# Fitting a minibinder to a Mop domain

A leucine, second from the end of the chain, offers a binder both a greasy side chain and a backbone to hydrogen-bond with. It belongs to our target, a Mop domain-containing protein from Neisseriaceae, and lies beside a patch of β-strands.

Target sequence: MKSSARNQLAGTVTHIEHSNGSCLVTLASAGGIEIHAQISSFSLKRLKLSVGSPVIAMIKAASVVLATDLAPMTLSAENCLNGTVKRVEQGAVNNVVTLDINNEINLCATITLYSSETLALEPDLPATAVFNANQVMLGVLI

Starting binder, 86 residues: SIREYLEGMSREDRRNFLRQILALPRGEPVTVTSGDDSVTIDPNDSDEVDDAIDRMERYLDDGEAFTVKINGKPLMRVPSADADAQ

Folding the sequences together gives this model.
Amino acid sequence: MKSSARNQLAGTVTHIEHSNGSCLVTLASAGGIEIHAQISSFSLKRLKLSVGSPVIAMIKAASVVLATDLAPMTLSAENCLNGTVKRVEQGAVNNVVTLDINNEINLCATITLYSSETLALEPDLPATAVFNANQVMLGVLI
Amino acid sequence: SIREYLEGMSREDRRNFLRQILALPRGEPVTVTSGDDSVTIDPNDSDEVDDAIDRMERYLDDGEAFTVKINGKPLMRVPSADADAQ
């Protein structure tokens, strides 16, 4: 499979919560950093996921929101990962921002040039990656 | 298949993902096995990690199956190109 998902994170399933035909799967990535994925009960069964399952989490860079100075705002997104800007790669229409999360994983976000200037993103500054659990696709590793 | 995922990534993304796999156990030795070929590495040693990643890329290029294990427990199984083509 070729995928436009810029973010591929390895992890192990630590918790599965069932609700109304869908499941909220929690995985621990490198360094124990938690990622939440909302998938259908059908997909959970088809992938045969259980606690302990090694998985790949795939997130499109365009699906990742970058925020600065979030406090005191609380967001409905299930994934809020605090990090430090590692690099900003300028393109013709968008910037690709790589965020370092606790020196454990990297997350890429594709944002408009306007948003990049407004947030004043540059290396070594803090930022938070925000994305919904339903924007995370899971695959199996075994 | 997992092979398809790895082959569909850019080289940079693939190496980053393989590094994450080797780092998941945090402090436990990691074994990469393909047939009779096997190496066990210390995931805290960057040279050993890079060598293991190079090995896994060679297995991918050669169409060979390989498995990453911790204490005999699999973290990732990559089927051979022949088996994956089925």

Nothing here is measured: structures and outcomes alike are computational predictions.

That leucine is target L141. The binder meets it and the neighboring strands mainly through helix 1, helix 2 and strand 4. All substitutions are in the binder, and target residues are marked as such.

## E4->K, E12->G and Q20->Y

E4 in helix 1 has no lasting target contact. In helix 2, E12 forms a salt bridge with target R87, while Q20 hydrogen-bonds to the backbone of target Q8 and A10. How does this mutant fare against the start?

Prediction: It fares far worse, with no reliable bound position. Losing those polar links is a plausible cause.

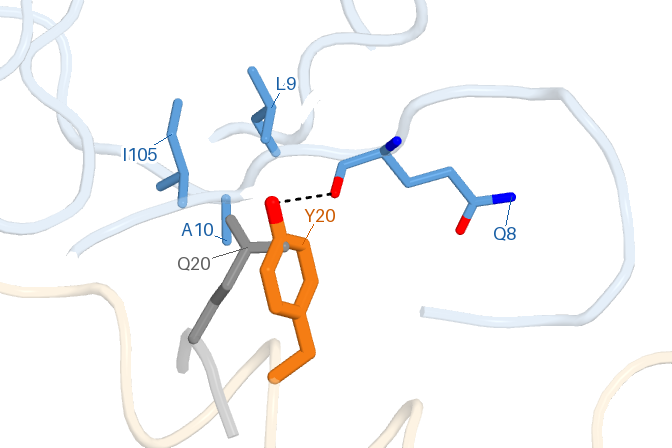
Q20->Y near target Q8, L9 and A10, with the old side chain gray, the new orange and target residues blue. These views use one predicted model apiece and draw its polar contacts as dashes; the description keeps to bonds found in a majority of the models.

## M9->T, E12->W and F17->Y

Loop residue M9 rests on target Q8, E12 pairs with target R87, and F17 in helix 2 covers target Q8, L9, A10, I56 and L141. Do these substitutions tend to improve or spoil binding?

Prediction: They spoil it badly. No convincing complex forms, perhaps partly because tyrosine brings a hydroxyl into nonpolar surroundings.

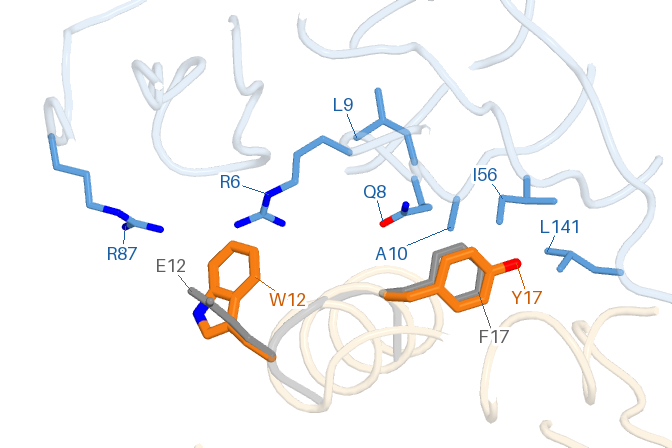
F17->Y and E12->W overlaid on the earlier pose, near target A10, I56 and R87.

## Q20->R and M76->F

Q20 bonds to the target backbone, and M76 in strand 4 leans on target L141. Does this mutant hold on more tightly?

Prediction: Seemingly not; its grip loosens greatly, and its placement is uncertain. Either larger side chain might crowd the interface.

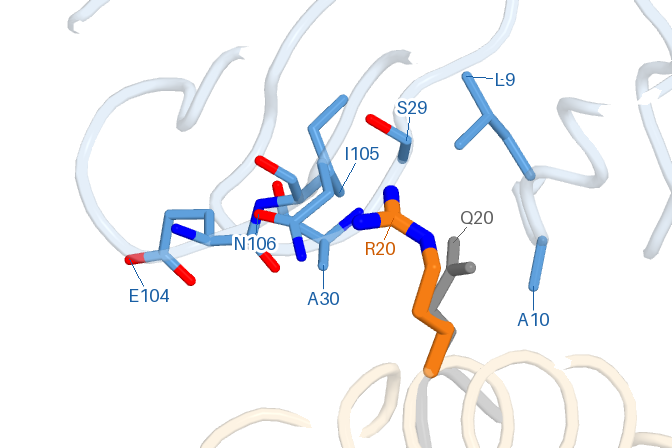
Q20->R overlaid on the earlier pose, near target L9, A10 and I105.

## Y5->A, M9->Y and R26->L

Y5 in helix 1 contacts target I56, M9 meets target Q8, and loop residue R26 grazes target G31. Is this set expected to enhance or reduce affinity?

Prediction: A large reduction is expected, with no dependable docking. Alanine probably leaves a gap where the ring sat, though the other substitutions may contribute.

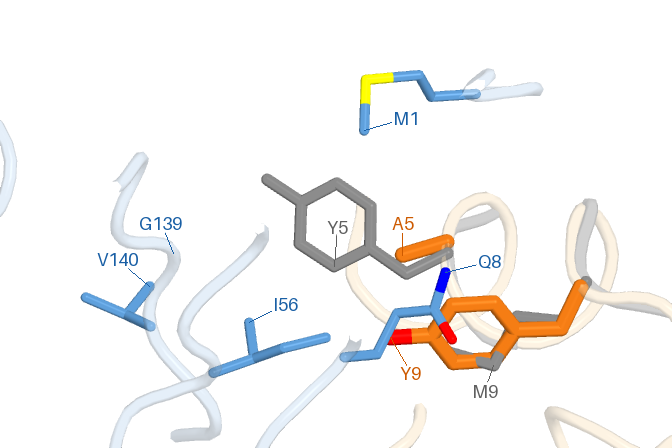
Y5->A and M9->Y overlaid on the earlier pose, near target Q8 and I56.

## Y5->V, F17->H and L24->I

Y5 and F17 share target I56, while L24 in helix 2 lies against target A10, G11 and S29. True or false: these substitutions strengthen binding?

Prediction: False; binding gets much weaker. No clear pose emerges, possibly because three hydrophobic contacts are disturbed together.

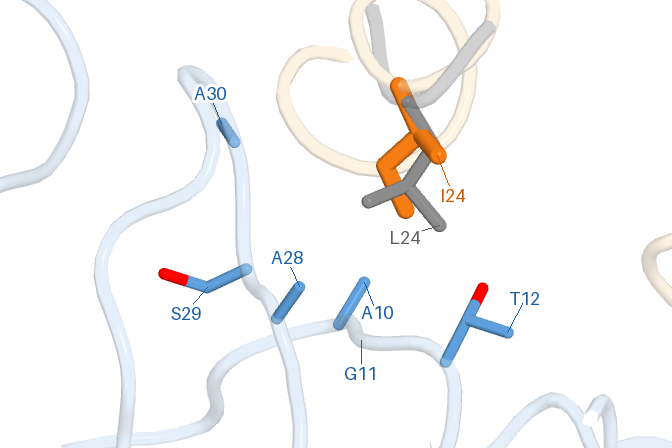
L24->I overlaid on the earlier pose, near target A10, G11 and S29.

## E12->R and D13->A

E12 pairs with target R87, and its helix neighbor D13 brushes target R6 and Q8. How does this mutant compare with the running best, still the starting design?

Prediction: It fares far worse and finds no settled position. Removing two negative charges and adding a positive one near target arginines may turn attraction into repulsion.

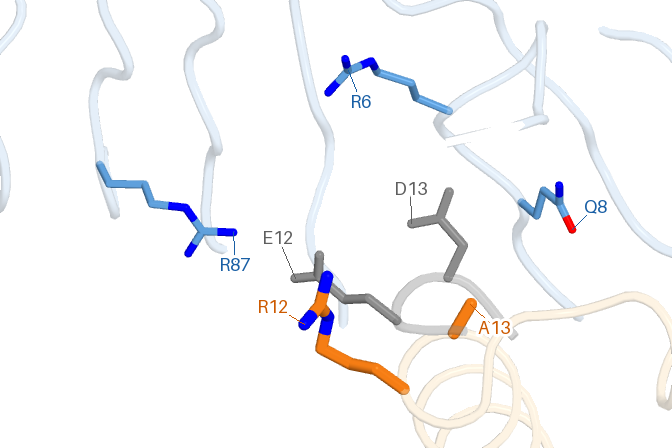
D13->A and E12->R beside target R6, Q8 and R87.

## E4->F

E4 sits in helix 1 without a regular target partner. Does phenylalanine here tend to improve or spoil binding?

Prediction: It tends to improve it, and this mutant becomes the running best. F4 has no lasting contact either, but binder I2 now reaches target I56. The benefit may be indirect, through a small adjustment of helix 1.

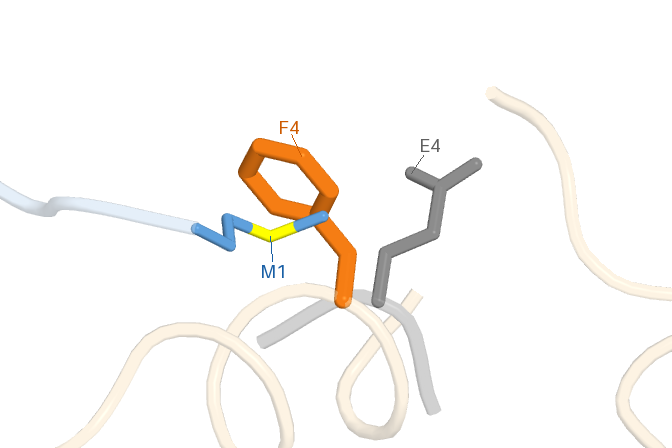
E4->F near target M1.

## F4->P, Y5->D and L75->D

F4 has no regular partner, Y5 now rests on target M58, and L75 in strand 4 skims target P54, L141 and I142. Does this mutant grip more tightly?

Prediction: Seemingly not; its grip loosens drastically, leaving no trustworthy pose. Proline may disrupt the helix, and aspartates are costly to bury against nonpolar residues.

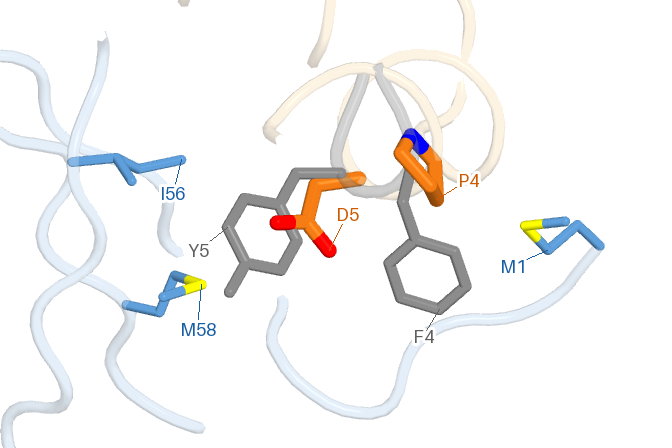
Y5->D and F4->P overlaid on the earlier pose, near target M1, I56 and M58.

## Y5->F and F17->L

Y5 touches target M58, while F17 spreads over target Q8, L9, A10, I56 and L141. Should this pair enhance or reduce affinity?

Prediction: It is expected to enhance it, and both substitutions carry forward. F5 spans target Q8, I56 and M58, and L17 retains target Q8, A10 and I56. Binder I21 gains target L141 and binder L24 gains target A30, although the E12 salt bridge and I2's contact with target I56 disappear. Shedding a hydroxyl and some bulk may seat the helices better, but neither substitution is tested alone.

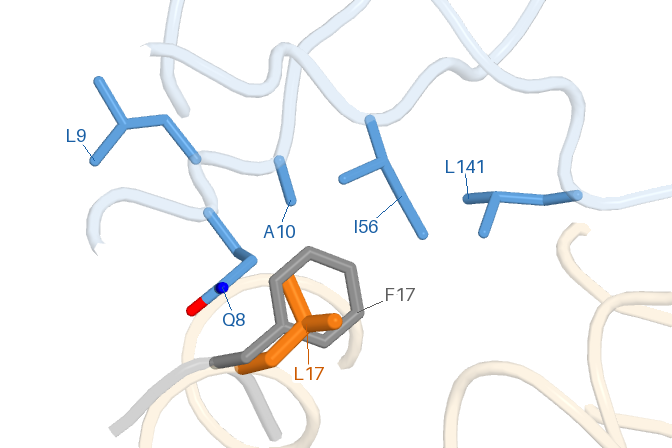
F17->L among target Q8, A10, I56 and L141.

## S10->D, L24->I and R26->F

Loop residue S10 has no steady partner, L24 covers target A10, G11 and A30, and R26 now hydrogen-bonds to the backbone of target A30. True or false: this set strengthens binding?

Prediction: False; binding gets far weaker. I24 keeps only target G11, and neither D10 nor F26 makes lasting contact. Reduced packing and the missing hydrogen bond are likely causes.

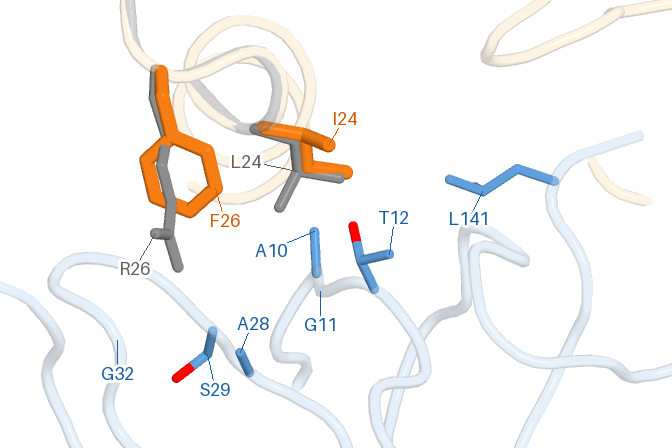
L24->I and R26->F near target A10, G11 and S29.

## L17->V and L24->T

Both leucines touch target A10, with L17 also reaching target Q8 and I56. How does this mutant fare against the running best?

Prediction: It fares much worse. V17 retains only target I56, and T24 has no steady contact. These shorter, β-branched side chains probably lack leucine's reach.

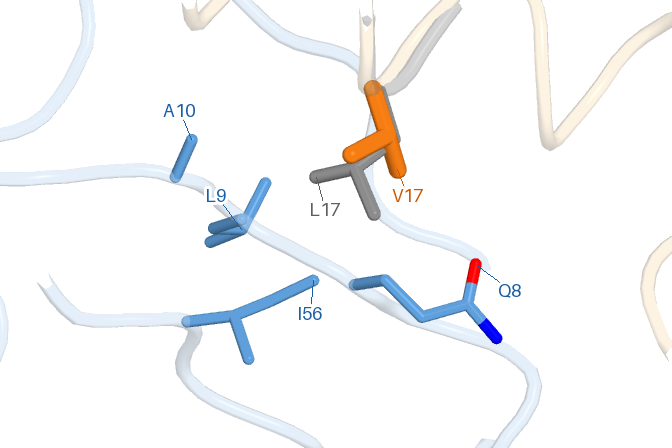
L17->V beside target Q8, A10 and I56.

## E64->D, K69->E and I70->A

E64 lies in a loop, and K69 and I70 in strand 3; none consistently touches the target. Do these substitutions tend to improve or spoil binding?

Prediction: They tend to improve it, and all three join the running best. The new residues also lack steady contacts. Binder P74 picks up target I142 while binder L75 releases target P54, an exchange that does not explain the gain.

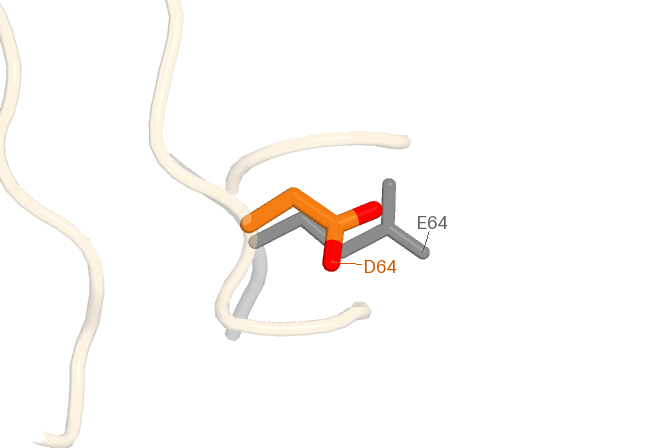
E64->D, with no target residue close enough to draw.

## N16->R, L24->V and M76->F

N16 in helix 2 has no regular partner, L24 sits on target A10 and G11, and M76 meets target L141. Does this mutant hold on more firmly?

Prediction: Seemingly not; its hold weakens greatly, and no reliable complex emerges. Shortening L24 is one suspect among three.

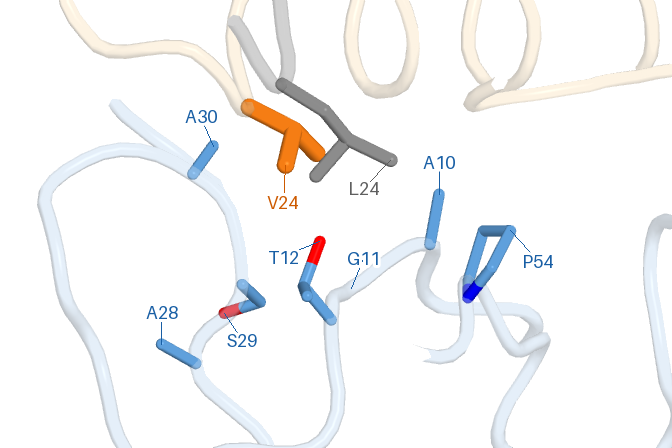
L24->V near target A10, G11 and A30.

## F4->S, R26->Y and M76->W

F4 lacks a steady contact, R26 bonds to the backbone of target A30, and M76 touches target L141. Is this combination expected to enhance or reduce affinity?

Prediction: It is expected to reduce it sharply. W76 still meets target L141 and S4 grazes target M1, but Y26 loses the hydrogen bond and binder I2 leaves target L141. Either loss could matter.

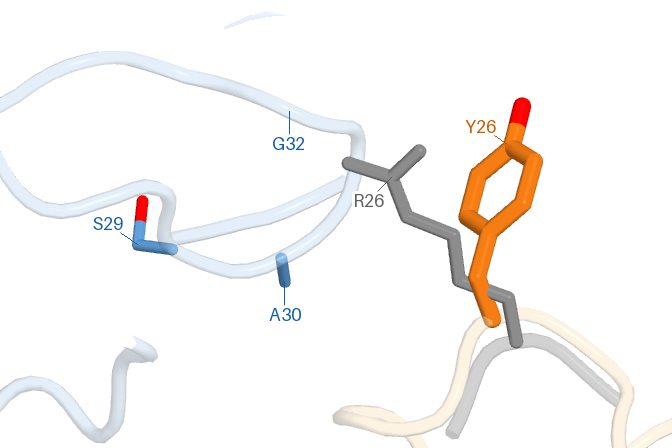
R26->Y beside target S29, A30 and G32.

## F5->W, L17->N and P74->V

F5 and L17 share target Q8 and I56, while P74 in strand 4 rests on target I142. True or false: these substitutions strengthen binding?

Prediction: False; binding gets much weaker, with no credible pose. Tryptophan may be too bulky, or asparagine too polar, for this patch.

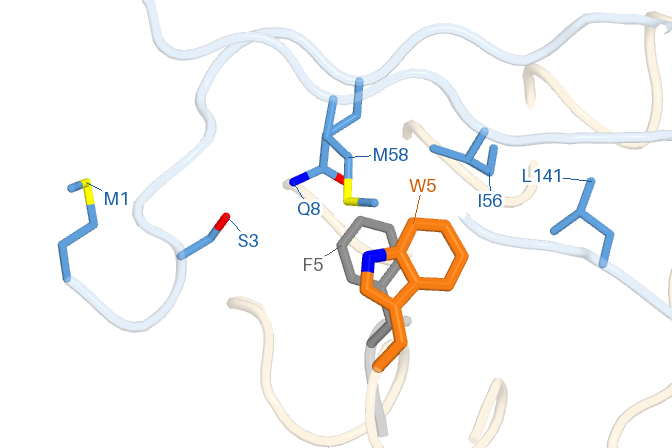
F5->W near target Q8, I56 and M58.

## F5->M

The F5 ring spans target Q8, I56 and M58. How does methionine fare in its place?

Prediction: It fares worse. M5 keeps target I56 and M58 but misses target Q8, and binder R26 loses its hydrogen bond. A flexible chain apparently fills this space less well than a flat phenyl ring.

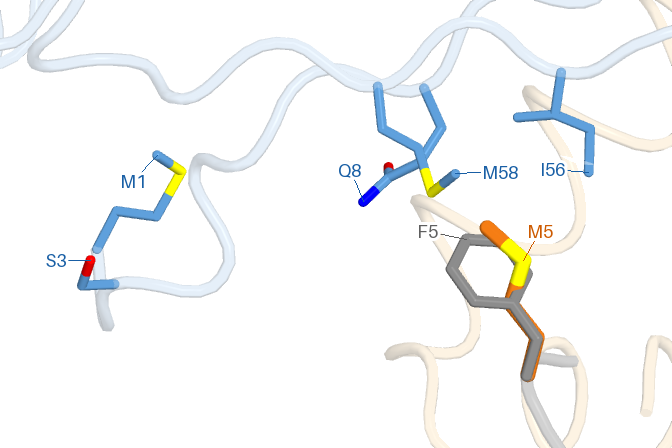
F5->M near target Q8, I56 and M58.

## Q20->W and R26->N

Both original residues hydrogen-bond to backbone: Q20 at target Q8 and A10, R26 at target A30. Does replacing them tend to improve or spoil binding?

Prediction: It spoils it severely, leaving the docking uncertain. Glutamine's amide both donates and accepts hydrogen bonds, a double role tryptophan probably cannot fill, and asparagine may be too short to replace arginine.

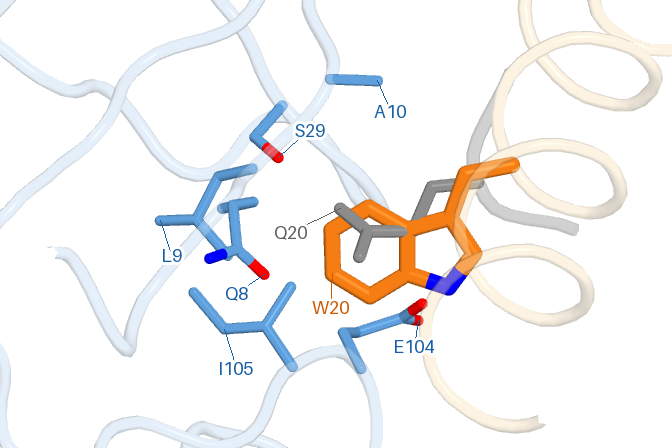
Q20->W beside target Q8, L9 and A10.

## L24->V

L24 lies over target A10 and G11. Does valine give a tighter grip?

Prediction: Seemingly not; the grip loosens greatly. V24 keeps only target A10, and binder R26 loses its hydrogen bond, though binder Q20 gains target L9. This lone substitution suggests that reaching such small target residues takes leucine's length and shape, consistent with the isoleucine and threonine mutants.

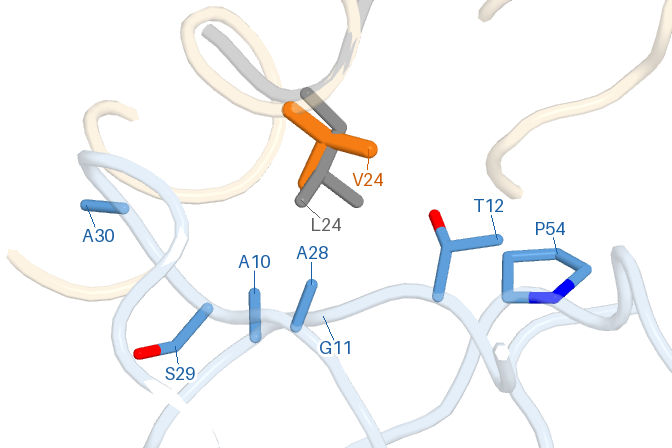
L24->V beside target A10, G11 and A30.

## What this target wants from a binder

The best design overall carries E4->F, Y5->F, F17->L, E64->D, K69->E and I70->A. It is predicted to bind far better than the start, with a confidently modelled interface.

Final sequence: SIRFFLEGMSREDRRNLLRQILALPRGEPVTVTSGDDSVTIDPNDSDEVDDAIDRMERYLDDGDAFTVEANGKPLMRVPSADADAQ

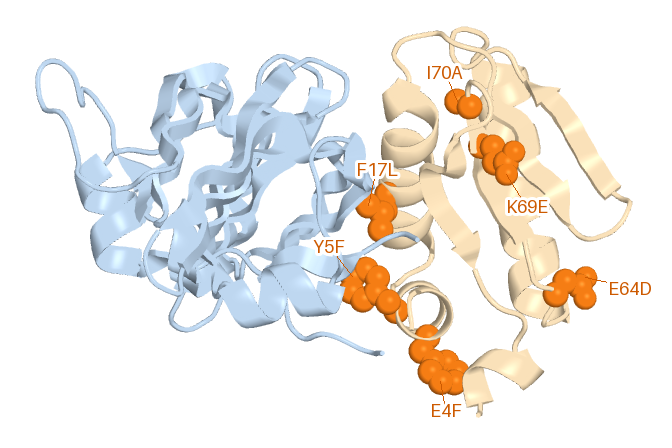
The final complex, with the target pale blue, the binder pale orange and side chains that differ from the start as orange spheres.

The predictions favor closely fitted hydrophobic side chains over the target's strands: phenylalanine at binder position 5 against target Q8, I56 and M58, leucine at 17 against target Q8, A10 and I56, and leucine at 24 over target A10 and G11. Binder I2, I21 and M76 gather around target L141, while binder P74 meets target I142.

The favored design also hydrogen-bonds to the target's backbone, through Q20 to target Q8 and A10, R26 to target A30, and R77's own backbone to target L141. Positions without steady contacts can help too, as E4->F shows.

The predictions argue most directly against valine at 24 and methionine at 5. Less certainly, since the evidence comes from combined substitutions, they disfavor polar or undersized residues at 5 and 17, other β-branched residues at 24, aromatic residues at 76, and replacing Q20 or R26.